# Design review: a minibinder against a Mesorhizobium nucleotidyltransferase

The target was a nucleotidyltransferase from Mesorhizobium.

Target sequence: MTKLPDATDVDVVVEIPPQFEKYADAAMLRLQVLYPACRIARQDGETAVRSSGCLAEDQFRKDVLHFVYREKIYSETLTLRQALVAAVMIR

Starting binder sequence: SIKEFEKEFSANIDFELNGRKFSISPVPPKDPLFEDTEEDKEKTFKIYGEILSDIYNLLRELYEILKENGDKKNAEKLKKVIKKLTPVMEYYDQ

A model of the two together, with the target as the first chain:
Amino acid sequence: MTKLPDATDVDVVVEIPPQFEKYADAAMLRLQVLYPACRIARQDGETAVRSSGCLAEDQFRKDVLHFVYREKIYSETLTLRQALVAAVMIR
Amino acid sequence: SIKEFEKEFSANIDFELNGRKFSISPVPPKDPLFEDTEEDKEKTFKIYGEILSDIYNLLRELYEILKENGDKKNAEKLKKVIKKLTPVMEYYDQ
């Protein structure tokens, strides 16, 4: 807990369950592209994504969760793809 | 429809290559992060279909490698998996 954003900058906190925490950083990069006017940051001590300047809280919340889901599926299928290659190429 | 697709293709596709076991699901895994609205479900299916397409193309590439290497046993295993995935990919491509 080192820095708190300005109170006028805090709009939304989206809680990400612990099992999805490792996908949050990649999701935040995607969210910054989608919401370029927002400050998106993780909150210390909890897995959360905060936004400043977002007008559509419900849409932002859904987008956060969708991008976390996308990163999870990508990561799990990447492991599958690597294992398939290994099974064929490394007898 | 999504409902009809899930009914037809709910079973995982299981196979084995050189002692390693694999399981591929035609449908996206249910995830507690989402409400099951039709909009969320459609978005989830689009995401998964794109990723599954990458796996399908990889399997086809590996099949050709196995054929070129003369590995008939494993090539036939992949051919069967690819054949099961083809109608799944046709759904996602529409």

All structures and binding changes described here were predicted by computation, not observed in experiments.

## The binder's loop and first strand

The first step, L33F in the binder's loop, was predicted to be harmless but brought no gain, so the starting design stood. Phenylalanine rested against target P17, F20 and L65, just as leucine had. The larger ring found no additional partner on this nonpolar patch.

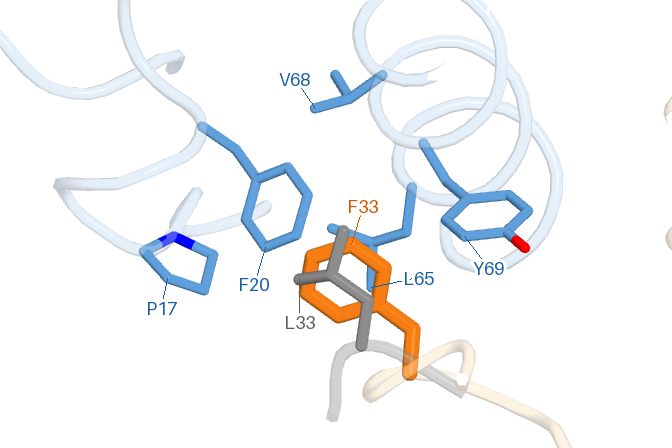
L33F is shown with target P17, F20, L65, V68 and Y69, with the old side chain in gray, the new one in orange and target residues in blue. Dashes in these pictures mark polar contacts in a single prediction; some don't hold up in repeat predictions, and the text doesn't count them.

L17I, in the first strand, left predicted binding about the same and was not kept. Both isomers lay against target A87, although binder R20 lost its contact with target A86. The site appeared to tolerate either branching pattern.

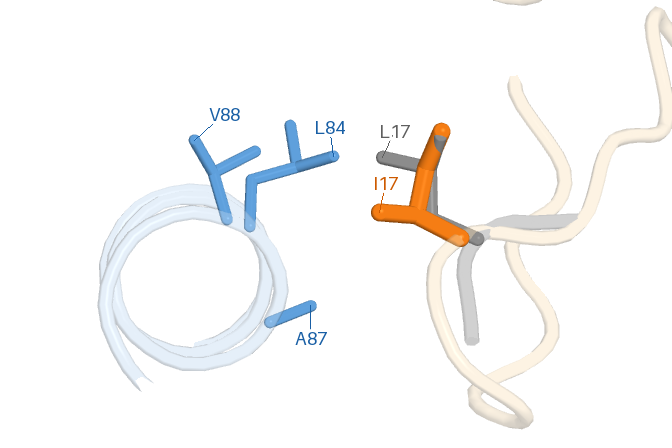
L17I is shown with target L84, A87 and V88.

T37D, in the loop, gave a predicted gain and became the best design so far. Threonine had made no steady contact with the target, whereas aspartate formed a salt bridge with target K62. Binder D40 also gained a hydrogen bond to target H66, and binder I47 reached target Y69. Pairing a negative charge with the lysine probably helped to seat the loop and the adjoining second helix.

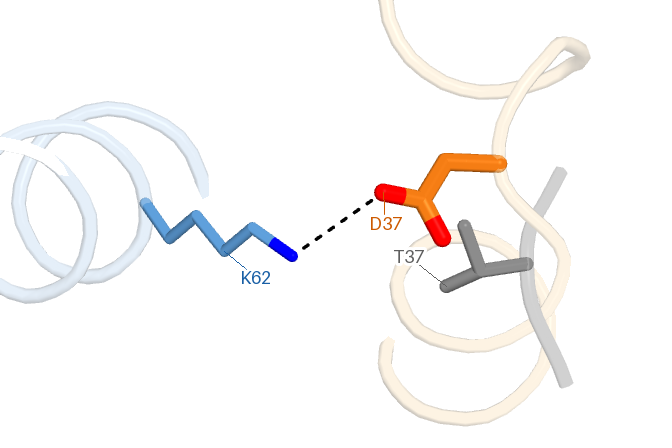
T37D is shown with target K62.

## Along the second helix

Y48I was predicted to be harmful and was dropped. The tyrosine had leaned on target I73, while isoleucine only grazed that residue and target Y69. Farther along the helix, binder I55 traded target R81 for L80. The shorter side chain probably could not span the gap that the ring had filled.

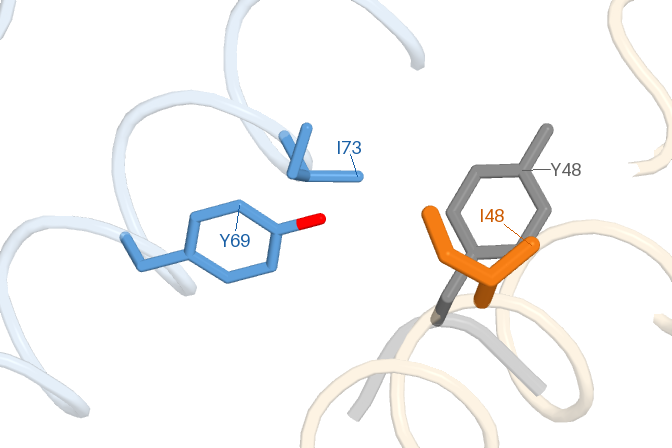
Y48I is shown with target Y69 and I73.

The next step, E50Q, brought a predicted loss. Glutamate had formed a salt bridge with target R70, which the similarly sized but neutral glutamine hardly reached. Binder K43 gained a salt bridge with target D63, but binder D40 lost its hydrogen bond to target H66. The charge at position 50 seemed to matter.

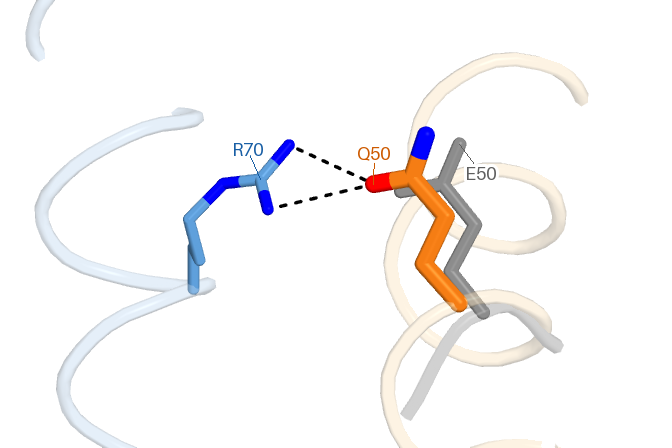
E50Q is shown with target R70.

For I47L, the prediction was a loss. Isoleucine had fitted against target H66, Y69 and R70, and leucine retained only R70. Other contacts went too, including the salt bridge from binder E39 to target K62. Since these side chains are alike in size and hydrophobicity, the position of the branch was the likely cause.

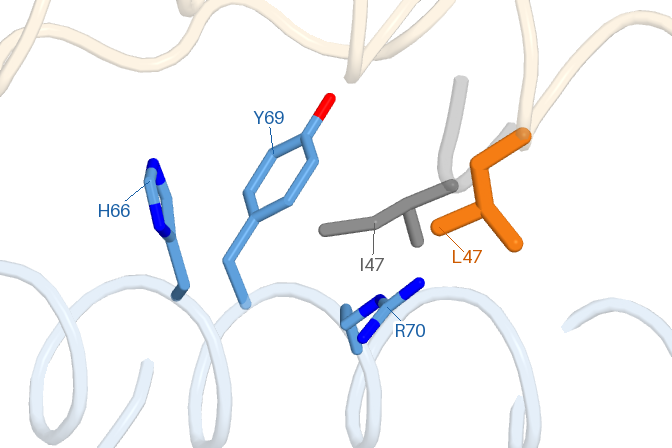
I47L is shown with target H66, Y69 and R70.

K43E, a charge reversal, was predicted to be helpful and joined T37D in the best design so far. Both side chains lay against target H66, and the lysine's original salt bridge with target D63 was already absent before this step. The only new contact was binder E39 settling against target K62. The contacts explained little, though an acid may have suited a surface bearing target K62 and R70 better than another positive charge did.

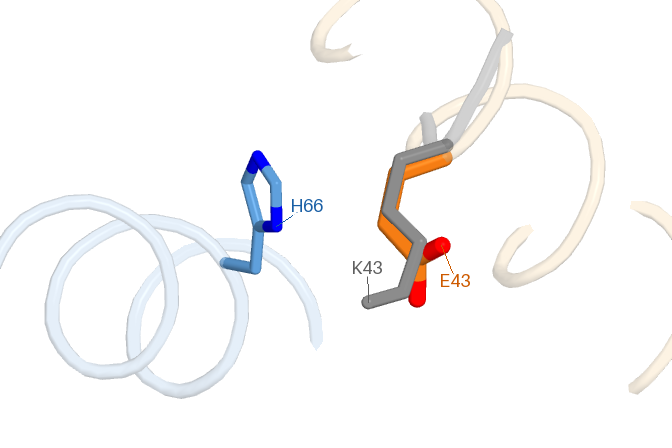
K43E is shown with target H66.

## Where the loop and second helix face the target

E39Y, near the start of the second helix, produced a predicted loss against the design carrying T37D and K43E. Glutamate had both lain against target K62 and paired with its charge, whereas tyrosine merely brushed target H66. The loop's contacts shifted as well: binder P29 lost its hold on target Y69 and I73, and binder D31 exchanged a hydrogen bond to target Q19 for contacts with target Y69 and K72. These replacements apparently did not compensate.

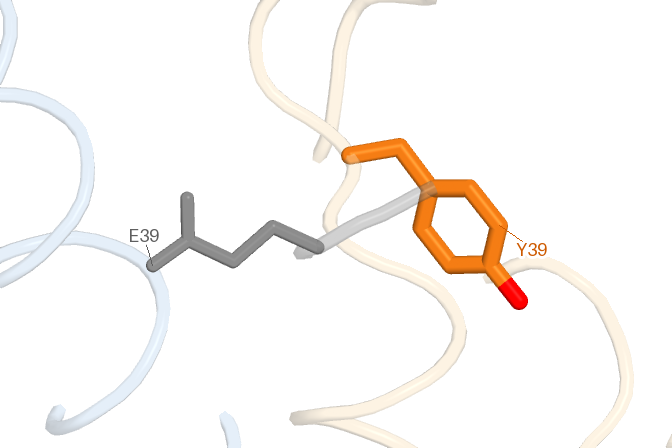
E39Y is shown with the old binder laid onto the new pose and no target residue close enough to draw.

F34D, in the loop, was predicted to be very harmful. The ring had nestled among target F20, L65, H66 and Y69, and aspartate kept no steady contact with the target. Binder D40 also lost its hydrogen bond to target H66. A small, charged side chain probably left this largely nonpolar patch uncovered, so the benefit of acids nearby did not extend to it.

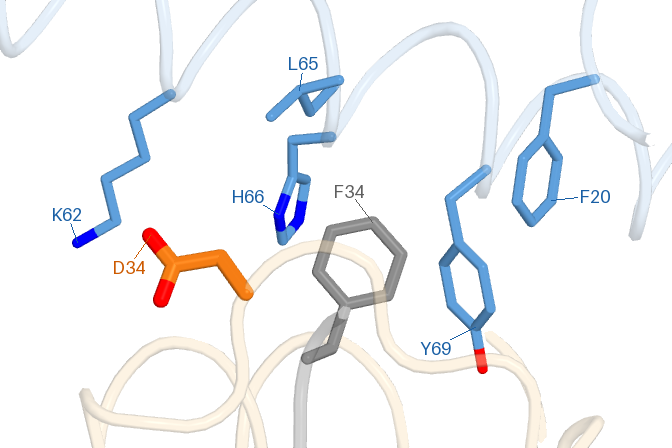
F34D is shown with target F20, K62, L65, H66 and Y69.

E39H led to a predicted loss. Histidine, mostly uncharged at neutral pH, made only glancing contact with target K62 in place of the salt bridge. Hydrogen bonds from the binder's P29 backbone to target Y69 and from binder D31 to target Q19 disappeared. A new salt bridge between binder D31 and target K72 seemed insufficient to offset this.

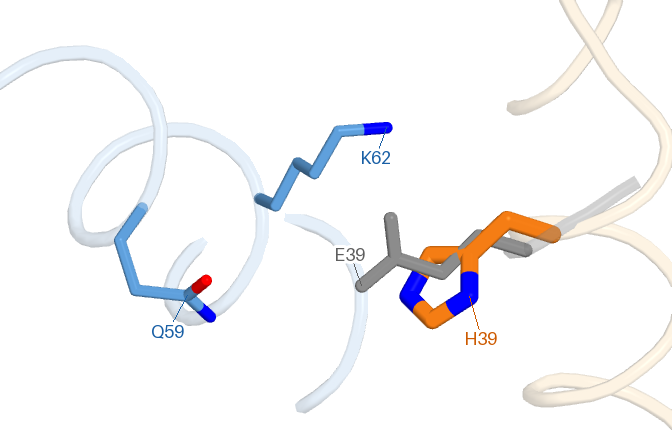
E39H is shown with target Q59 and K62.

Reversing the same position's charge with E39K was predicted to be harmful. Lysine found no steady partner on the target, and the same loop hydrogen bonds were lost. Repulsion from target K62 may have contributed, but the uncharged replacements suggested that removing the acid was costly in itself.

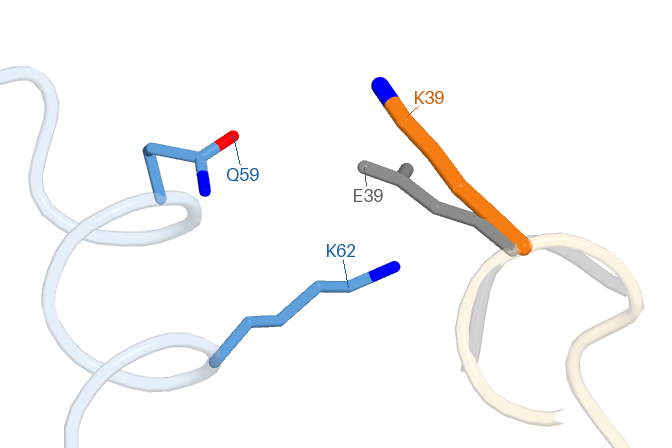
E39K is shown with target Q59 and K62.

Y48T, farther along the helix, caused a large predicted loss. The variant could not be placed reliably on the target, so its contacts were unknown. Taken with Y48I, the result suggested that short, branched side chains could not replace the tyrosine against target I73.

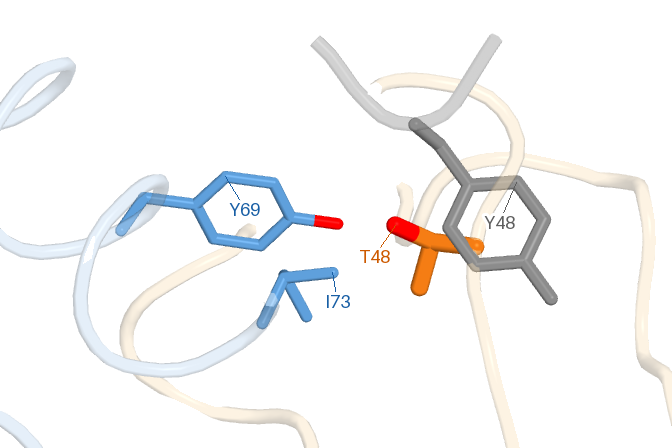
Y48T is shown with target Y69 and I73, with the variant laid onto the earlier design's pose.

With E39V, the predicted loss was large. Valine touched target L65 instead of K62, and binder D37 and D40 lost their own salt bridges with that lysine. The backbone hydrogen bond from binder P29 to target Y69 also vanished, as it had with every replacement at position 39. The glutamate may therefore have helped to position this whole region.

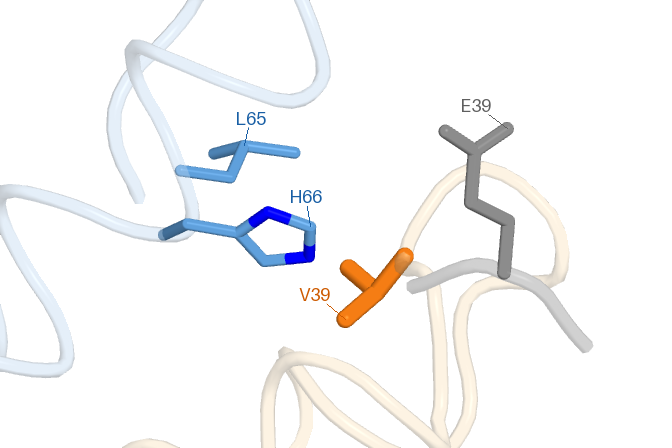
E39V is shown with target L65 and H66, with the old binder laid onto the new pose.

The loop edit F34I was predicted to be harmful, and the best design so far again stayed unchanged. Isoleucine preserved the contacts with target F20 and L65 but not those with H66 and Y69. The loss was milder than with aspartate, suggesting that hydrophobicity did part of the job and the ring's breadth did the rest.

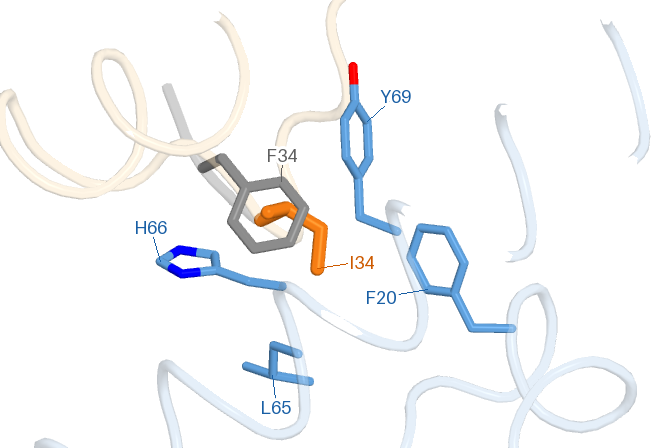
F34I is shown with target F20, L65, H66 and Y69.

## The second strand and the surroundings of target K62

R20K, in the binder's second strand, made no appreciable predicted difference and was not carried forward. Arginine had only skimmed target A83, A86 and A87, and lysine skimmed A87 alone. The edit preserved the charge at a position that apparently contributed little.

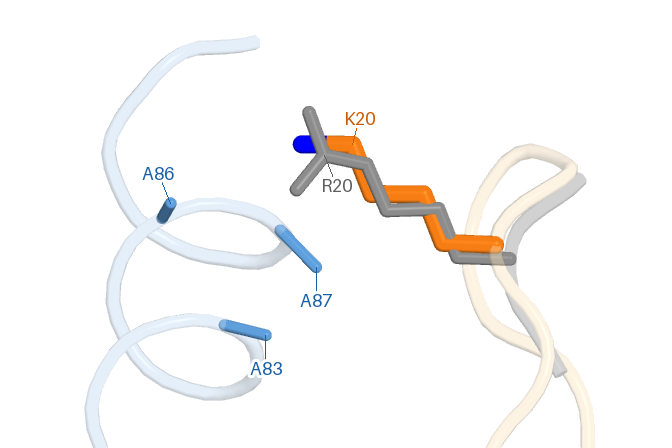
R20K is shown with target A83, A86 and A87.

D40L, in the second helix, resulted in a predicted loss. Aspartate had made a salt bridge with target K62 and a hydrogen bond to target H66. Leucine lay against both residues but could form neither bond, and binder D37 lost its salt bridge too. Nonpolar contact seemed a poor substitute for polar pairing here.

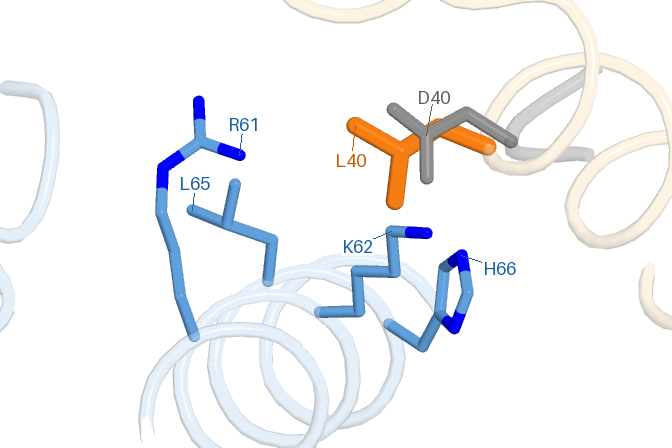
D40L is shown with target R61, K62, L65 and H66.

F22Y, in the second strand, was predicted to be harmless, with no gain to carry forward. The ring still covered target L80, A83 and L84, but no longer A87. Binder L17 and N18 also lost their contacts with target A87, while binder I65 reached target V88. The retained aromatic packing may explain why the added hydroxyl was tolerated.

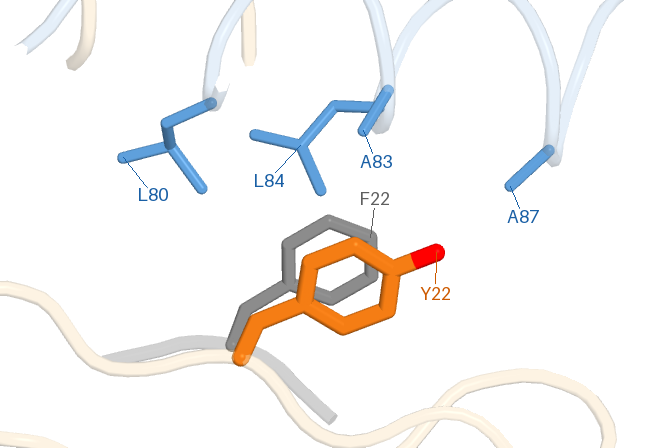
F22Y is shown with target L80, A83, L84 and A87.

D37T, which restored the loop's original threonine, gave a predicted loss, so aspartate stayed. The salt bridge with target K62 disappeared, along with the hydrogen bonds from binder P29 and D31 to target Y69 and Q19, respectively. This step indicated that the aspartate still mattered with K43E in place.

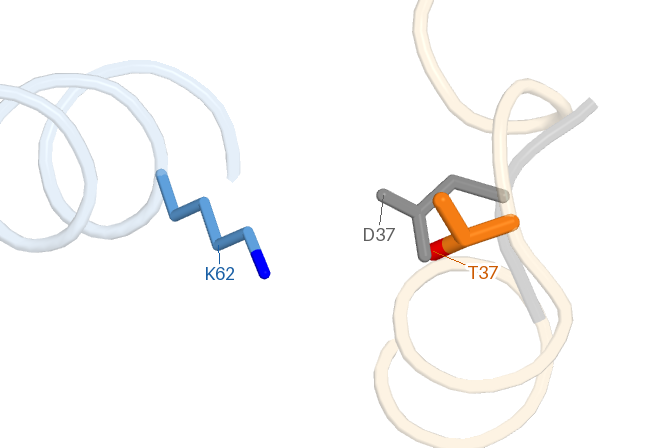
D37T is shown with target K62.

## The whole interface

The best design overall carried T37D and K43E. It showed a large predicted gain over the starting design, and its interface was modelled with confidence.

Final binder sequence: SIKEFEKEFSANIDFELNGRKFSISPVPPKDPLFEDDEEDKEETFKIYGEILSDIYNLLRELYEILKENGDKKNAEKLKKVIKKLTPVMEYYDQ

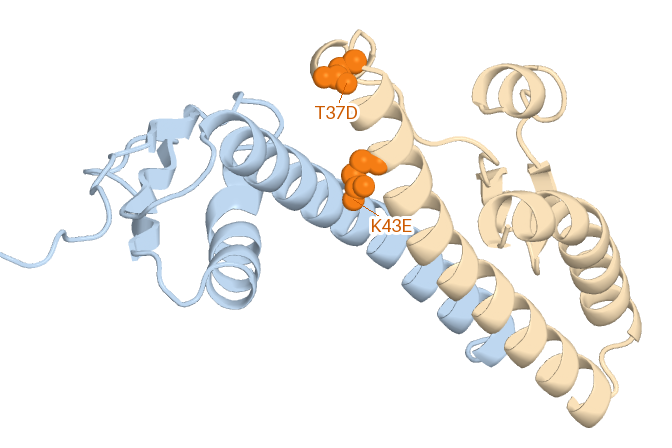
The final complex is shown with the target in pale blue, the binder in pale orange and the side chains changed by T37D and K43E as orange spheres.

The predictions favored a binder that met the target's basic residues with acids and its nonpolar surfaces with closely fitting side chains. Binder D37, E39 and D40 gathered around target K62, binder E43 sat against target H66, and binder E50 paired with target R70. Alongside them, the preferred binder residues were phenylalanine at 34 for the patch around target L65, isoleucine at 47 against target Y69, and tyrosine at 48 against target I73.

Toward the target's C terminus, binder F15, I51, I55, L58, L59, L62, I65 and L66 continued the modelled nonpolar contact, though none was edited. Positions 17, 20 and 22 accepted conservative edits without predicted benefit. The predictions argued against removing the acids at 37, 39, 40 or 50, returning lysine to 43, replacing the rings at 34 or 48 with smaller side chains, and treating leucine as equivalent to isoleucine at 47.